Biochemist: The target is bacterial arsenate reductase: MTCGKTREFLAQKGITAKTIIDARKERFGAEAALKLTEEVSEVIAAKGKKVVRFNLAKDKPSRDDLLAVLMGPSGNLRAPTLRKGKKLLVGFEPTAYAEVLG

The starting binder is this nanobody: EVQLVESGGGLVQPGGSLRLSCAASGFTISDYGMSWVRQAPGKGLEWIGRIFIGGSTIYNPSLKSLVTISRDNSKNTLYLQMNSLRAEDTATYYCARDSDIFVIEGGGLGGLAYWGQGTTVTVSS

A model of the two together, with the target as the first chain:
Amino acid sequence: MTCGKTREFLAQKGITAKTIIDARKERFGAEAALKLTEEVSEVIAAKGKKVVRFNLAKDKPSRDDLLAVLMGPSGNLRAPTLRKGKKLLVGFEPTAYAEVLG
Amino acid sequence: EVQLVESGGGLVQPGGSLRLSCAASGFTISDYGMSWVRQAPGKGLEWIGRIFIGGSTIYNPSLKSLVTISRDNSKNTLYLQMNSLRAEDTATYYCARDSDIFVIEGGGLGGLAYWGQGTTVTVSS
């Protein structure tokens, strides 16, 4: 339950979030996910036990490179996905979470 | 001080249209994702849609044909246009700003840190 781990991590840091019950994550498809990357300078994605990092200005990943780390098997944005400032954390990875959230 | 003030609610007949406004102060609305949320009497919160920092939008699929979110950055104001209103659209409508930490997980968008007081829309003959 990686989504529950994100909420626990946020609670441990004293960070409050409200969950909006009636929205379906499955409608956060490829185009919405790419729009989210326009809000950030870095994408940090969990890949098994490893982390894939893109500095968007420096690495200039292609659309396909981005979608490969953003999208889950259903064709929707992987859950959980967290944005803090200019960093987008895709999937739950506790080392990356600790680094970005402090 | 971050403040959001919704306005434009009222009584409207079924099939009618209404535009709600959300005046923001204490921050620049184009620097944050913004959402509209509603709560019908006796029901939980229902997310309507979000406008991204870049201006793109996404919507709750069940409401997509009914609503349009826009903003006017020069007035620091967010809008919700609602059309073809039905009795079930009777609710208090809130605008909300993303927190500095924004989370997307199952069931919808999380991390809405600042909310307005709401404006009430009543759809009735």

Structural biologist: All the structures and binding effects we discuss are computed predictions, not measurements.

Biochemist: The first design carries Asp31→Ser, in the binder's CDR1 loop. Should I worry about binding?

Structural biologist: Asp31 has no steady contact with the target, and no, predicted binding is about the same. Serine makes none either, which probably explains it. The starting design remains our template.

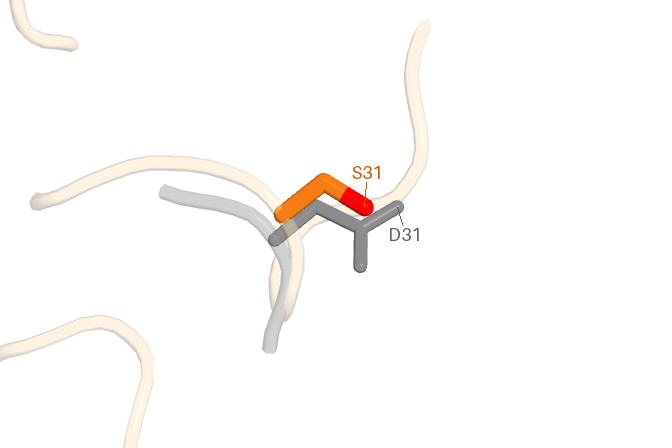
Asp31→Ser, with the old side chain gray and the new orange; target residues, blue in close-ups, are too distant to appear here. The close-ups each come from a single predicted structure, whose polar contacts are dashed; the text counts only contacts that most of the models share.

Biochemist: What happens with Gly54→Ser + Phe102→Trp?

Structural biologist: Gly54 in CDR2 has no lasting contact, while Phe102 in CDR3 rests against target Leu36 and Arg83 and pairs backbones with Arg83. Predicted binding improves, making this the template. Trp102 keeps those contacts and Ser54 grazes target Glu38 and Glu39, though binder Asp98 loses its salt bridge to Arg83. The larger ring may fill the site better, but either mutation could be responsible.

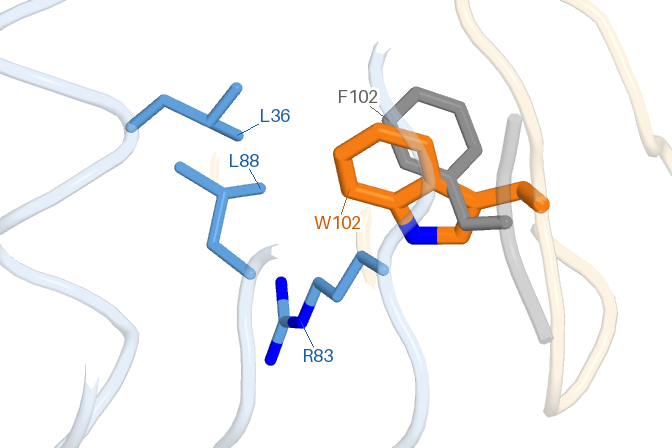
Phe102→Trp beside target Leu36, Arg83 and Leu88.

Biochemist: Is Ile53→Leu + Leu109→Phe expected to make the binder less sticky?

Structural biologist: Ile53 in CDR2 meets target Glu39 through packing and a backbone hydrogen bond; Leu109 in CDR3 only brushes target Ile21 and Phe28. The design is predicted to be stickier and becomes the template. Leu53 keeps the same contacts, while Phe109 lies against Phe28 and pairs backbones with target Ile20. Aromatic packing may help, though neither mutation is tested alone.

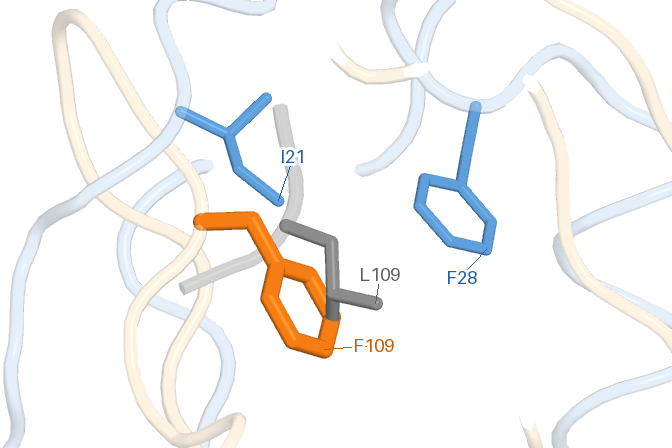
Leu109→Phe with target Ile21 and Phe28.

Biochemist: Which is predicted to bind more tightly, Asp100→Trp + Val103→Gln or the template?

Structural biologist: In CDR3, Asp100 pairs backbones with target Gly85, and Val103 touches target Leu82. The template is predicted to be far tighter, and the variant has no reliable bound position. Added bulk at 100 or polarity at 103 may disrupt the loop's fit along the target's strand.

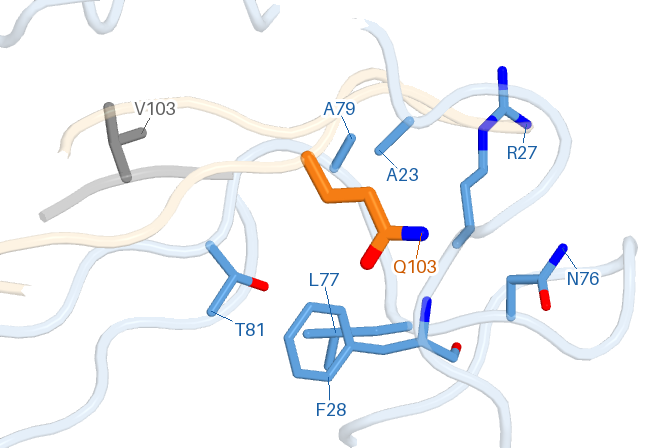
Val103→Gln, overlaid on the template's pose, with target Phe28, Leu77 and Thr81 among the residues drawn.

Biochemist: Is Arg50→Tyr + Asp100→Tyr + Trp102→Thr an improvement?

Structural biologist: Arg50 in CDR2 forms a salt bridge with target Glu39, despite lying near target Arg83. Asp100 bonds to target Gly85, and Trp102 covers target Leu36 and Arg83. This is a large predicted step backward, with no convincing complex. Losing a charge pair and a large ring together could explain it.

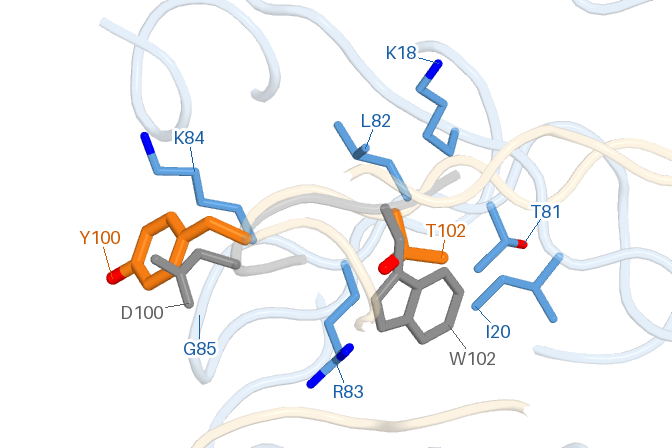
Trp102→Thr + Asp100→Tyr with target Lys18, Ile20 and Thr81 through Gly85.

Biochemist: Is Gly110→Trp in CDR3 deleterious?

Structural biologist: Gly110 skims target Ala17, Lys18 and Thr19. The mutation is predicted to be neutral, so the template stays. Tryptophan reaches target Arg7 and Ile20, but that added packing brings no evident benefit.

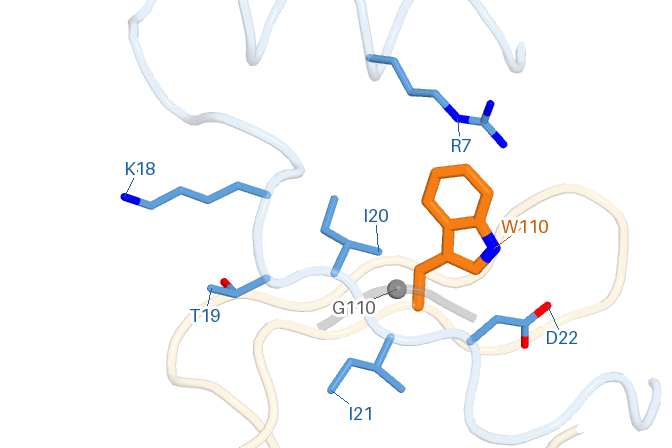
Gly110→Trp with target Arg7 and Lys18 through Asp22.

Biochemist: Might Thr57→Lys in CDR2 wreck predicted binding?

Structural biologist: Thr57 hardly reaches target Lys35. Modelled binding is essentially unchanged, and threonine stays. Lysine is just as peripheral, perhaps too much so for the like charges to matter.

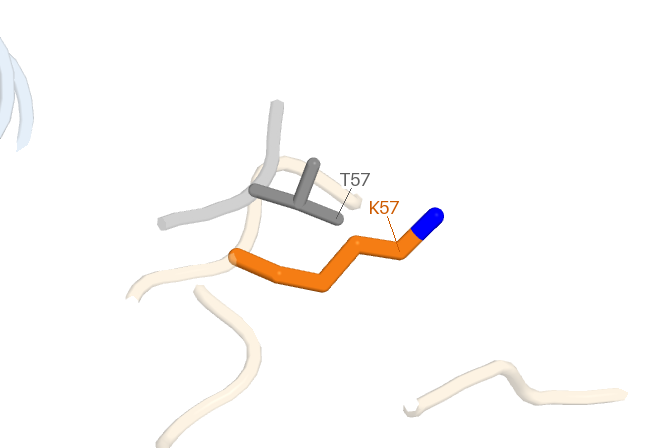
Thr57→Lys, with no target residue near enough to draw.

Biochemist: What does Gly111→Glu in CDR3 do?

Structural biologist: Gly111 makes a backbone-to-backbone hydrogen bond with target Lys18. Predicted binding deteriorates. Glutamate touches target Ala17 and Lys18 and still bonds to the Lys18 backbone, so contacts alone don't explain the loss. The loop may need glycine's flexibility.

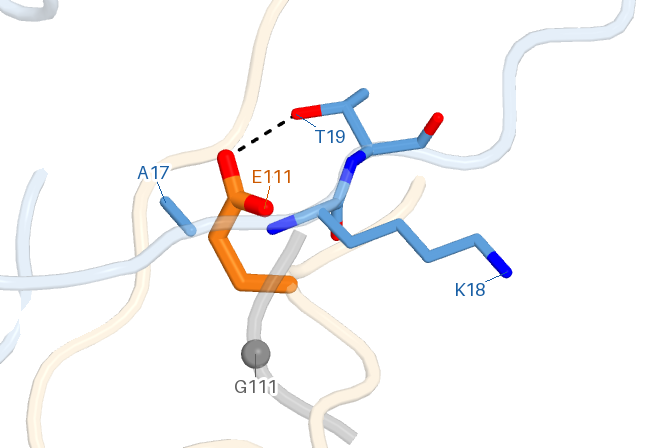
Gly111→Glu beside target Ala17, Lys18 and Thr19.

Biochemist: Is the binder expected to be less sticky with Trp102→Glu + Gly111→Phe + Leu112→Val?

Structural biologist: Trp102 sits against target Leu36 and Arg83, Gly111 bonds to target Lys18, and Leu112 touches target Ile21. Yes, it is predicted to be far less sticky, with no dependable pose. Losing the ring and the flexible glycine may both contribute.

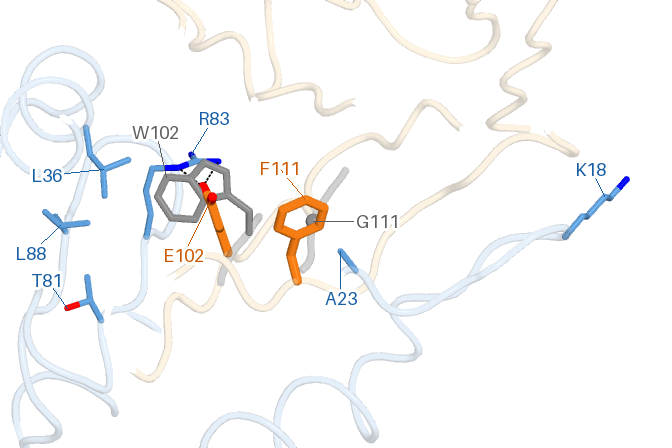
Trp102→Glu + Gly111→Phe with target residues including Lys18, Leu36 and Arg83.

Biochemist: How does Ile101→Ala + Trp102→Phe compare with the template?

Structural biologist: Binder Ile101 nestles among target Ile15, Leu82, Lys84 and Leu101, while Trp102 covers target Leu36 and Arg83. The template is predicted to bind more tightly. Ala101 retains only Lys84, and Phe102 only Arg83, suggesting that the smaller side chains give up useful hydrophobic packing.

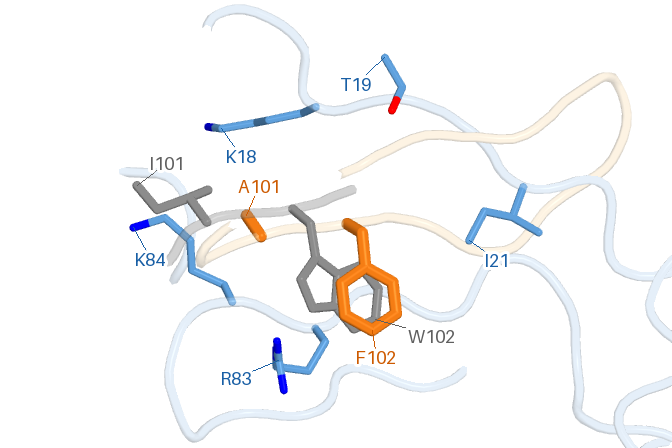
Ile101→Ala + Trp102→Phe, the template overlaid on the new pose, with target residues including Arg83 and Lys84.

Biochemist: Does Arg50→Glu + Phe109→Lys improve things?

Structural biologist: Arg50 pairs with target Glu39; Phe109 contacts target Phe28 and the Ile20 backbone. No, predicted binding is much worse, and no clear arrangement emerges. Glutamate could repel Glu39, and lysine may suit the hydrophobic patch poorly.

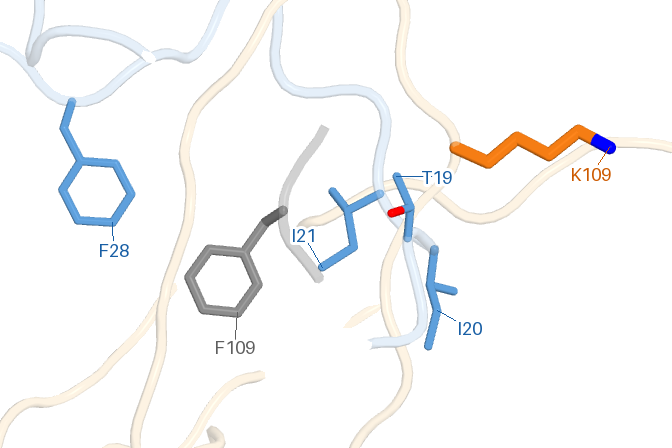
Phe109→Lys, overlaid on the template's pose, with target Thr19, Ile20, Ile21 and Phe28.

Biochemist: Is Glu105→Tyr + Phe109→Met harmful?

Structural biologist: Glu105 in CDR3 touches target Cys3 and forms a salt bridge with target Arg7, while Phe109 meets target Phe28 and Ile20. The pair is predicted to be neutral and isn't kept. Tyr105 touches Cys3 and Arg7 without the bridge, and Met109 keeps just the Ile20 backbone bond. Neither that bridge nor the ring at 109 seems essential.

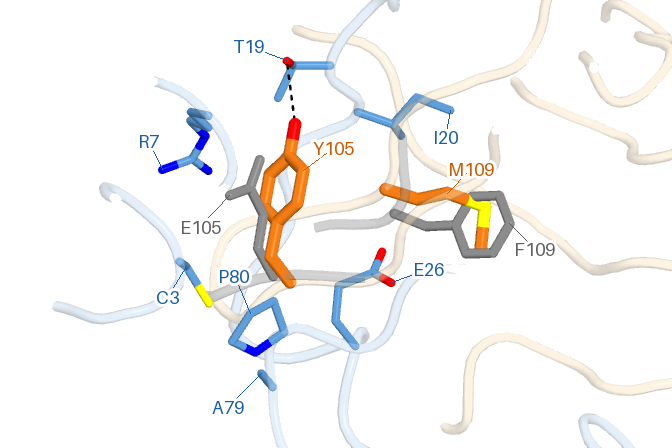
Glu105→Tyr + Phe109→Met with target residues including Cys3, Arg7 and Ile20.

Biochemist: Should I worry about Arg50→Tyr + Ile104→Met + Leu112→Asp?

Structural biologist: Arg50 bridges to target Glu39, Ile104 touches target Phe28 and pairs backbones with target Thr81, and Leu112 rests on target Ile21. Yes, predicted binding falls sharply, leaving no trustworthy pose. The lost salt bridge and a charge beside Ile21 are both plausible causes.

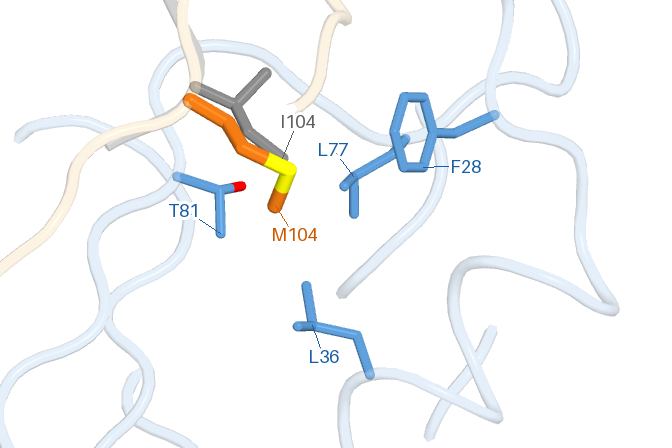
Ile104→Met with target Phe28, Leu36, Leu77 and Thr81.

Biochemist: What happens with Ile101→Pro + Ile104→Leu?

Structural biologist: Ile101 occupies the site around target Ile15 and Leu82, and Ile104 meets target Phe28 and Thr81. Predicted binding stays level, so the template stands. Proline keeps the same neighbors; leucine trades Phe28 for target Leu77 and retains the Thr81 bond. These nonpolar replacements apparently fit comparably.

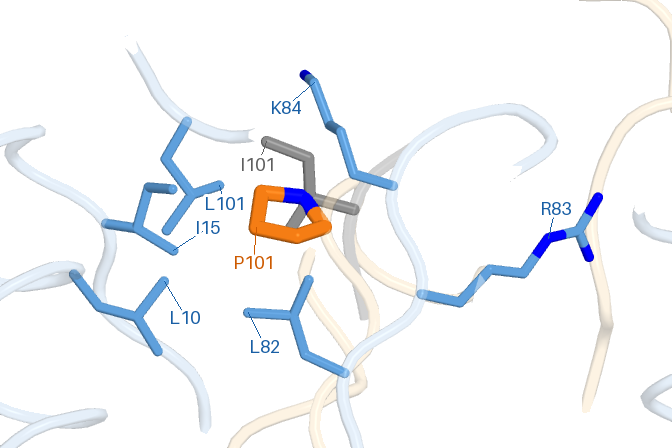
Ile101→Pro among target residues including Ile15, Leu82, Lys84 and Leu101.

Biochemist: Does Ile101→Asp + Gly108→Ile + Gly110→Ser loosen the binder's modelled grip?

Structural biologist: Ile101 has that largely hydrophobic site, Gly108 brushes target Ala23, and Gly110 skims target Ala17 through Thr19. No, the predicted grip tightens, and this becomes the template. Asp101 forms a salt bridge with target Lys13, touches target Phe9 and Lys84, and bonds to the target's Gly85 backbone. Ile108 meets target Ile20 and Ser110 meets target Leu10, while binder Glu105 loses target Arg7. The new contacts may outweigh those lost, but no single mutation can take the credit.

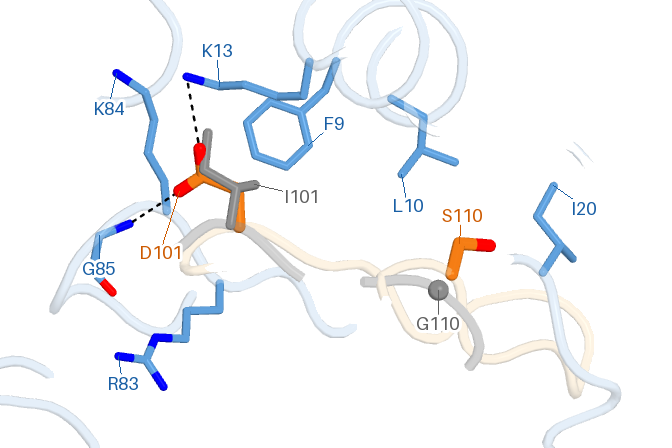
Ile101→Asp + Gly110→Ser with target residues including Phe9, Leu10, Lys13 and Gly85.

Biochemist: Which is computed to be tighter, this template or Asp100→Phe + Ile104→Leu + Gly106→Glu?

Structural biologist: Asp100 now has a backbone hydrogen bond to target Arg83, Ile104 still meets target Phe28 and Thr81, and Gly106 has no steady partner. Predictions strongly favor the template; the variant cannot be placed with confidence. Since Leu104 is tolerated in an earlier combination, I suspect the ring at 100 or the lost glycine.

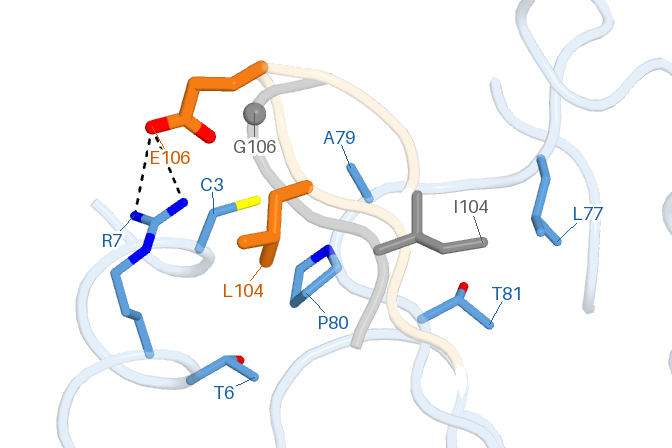
Ile104→Leu + Gly106→Glu with target residues including Arg7, Leu77 and Thr81.

Biochemist: Is Arg50→Ile + Ser56→Glu + Gly111→Glu a step forward?

Structural biologist: Arg50 pairs with target Glu39, Ser56 in CDR2 touches target Lys35, and Gly111 grazes target Ile15 and Thr19. It is a large predicted step back, with no reliable complex. It removes the salt bridge and repeats a mutation at 111 that is unfavorable alone, so both may contribute.

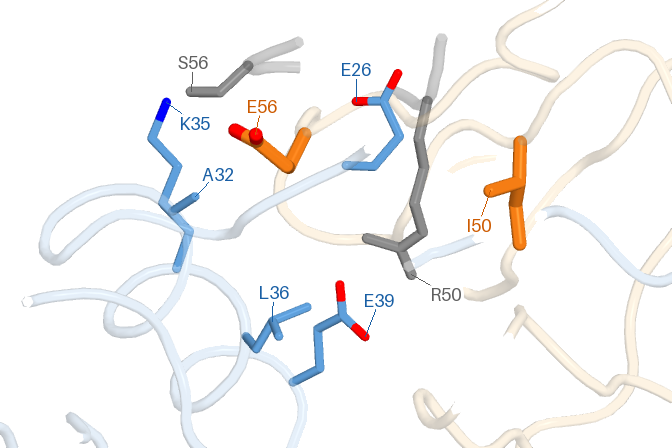
Ser56→Glu + Arg50→Ile with target residues including Lys35, Leu36 and Glu39.

Biochemist: Is Asp98→Glu in CDR3 deleterious?

Structural biologist: Asp98 lies near the like charge of target Glu39. No, the mutation is predicted to be advantageous and joins the template. Glu98 remains near Glu39, so its own contacts don't explain the gain. Binder Gly111 gains a backbone bond with target Thr19 while framework Leu45 loses target Lys18, so the loop may settle differently.

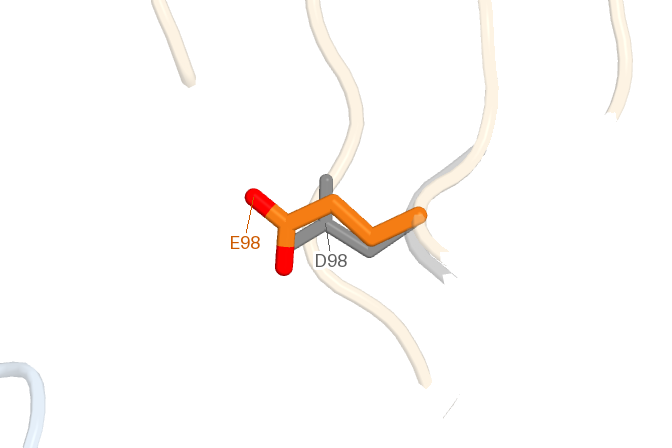
Asp98→Glu, with no target residue close enough to show.

Biochemist: Could Glu105→Thr + Gly111→Gln damage modelled binding?

Structural biologist: Glu105 now touches target Thr2, Cys3, Thr6 and Pro80, hydrogen-bonding to Thr6 and the Cys3 backbone; Gly111 bonds to target Thr19. Yes, binding is predicted to worsen. The pose shifts, Thr105 only brushes target Cys3 and Ala79, and Gln111 rests on target Phe28 instead. Lost hydrogen bonds at either position could be responsible.

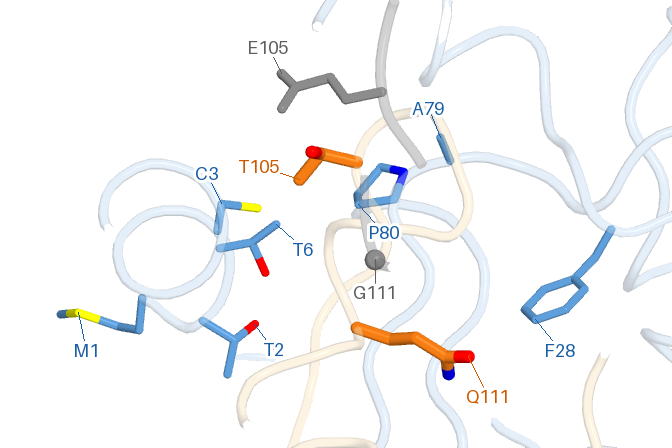
Glu105→Thr + Gly111→Gln with target residues including Cys3, Thr6, Phe28 and Ala79.

Biochemist: Which design is best overall?

Structural biologist: The one carrying Ile53→Leu + Gly54→Ser + Asp98→Glu + Ile101→Asp + Phe102→Trp + Gly108→Ile + Leu109→Phe + Gly110→Ser. It is predicted to bind far better than the start, with a confidently modelled interface: EVQLVESGGGLVQPGGSLRLSCAASGFTISDYGMSWVRQAPGKGLEWIGRIFLSGSTIYNPSLKSLVTISRDNSKNTLYLQMNSLRAEDTATYYCARESDDWVIEGGIFSGLAYWGQGTTVTVSS

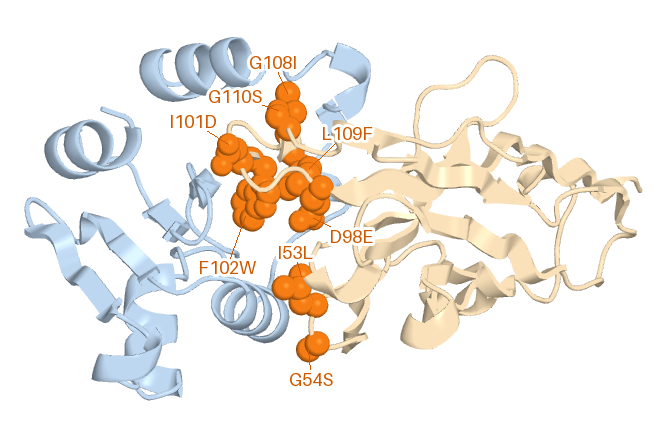
The final complex, with the target pale blue, the binder pale orange and side chains that differ from the start as orange spheres.

Biochemist: So what does this target want from a binder?

Structural biologist: The predictions favor a CDR3 that hydrogen-bonds along two stretches of target backbone, Thr81 to Gly85 and Thr19 to Arg24. Nonpolar side chains accompany that pairing: binder Trp102 against target Leu36 and Arg83, Val103 against target Leu82, Ile104 against target Phe28, and Ile108 and Leu112 against target Ile20 and Ile21. Around them, the favored design matches charges, with binder Arg50, Asp100 and Asp101 facing target Glu39, Arg83 and Lys13, respectively.

Single mutations support glutamate over aspartate at binder position 98 and glycine at 111, while 31, 57 and 110 tolerate the replacements tried. The predictions disfavor designs that replace Arg50, put an aromatic ring at 100 or remove the ring at 102, though that evidence comes entirely from combined mutations.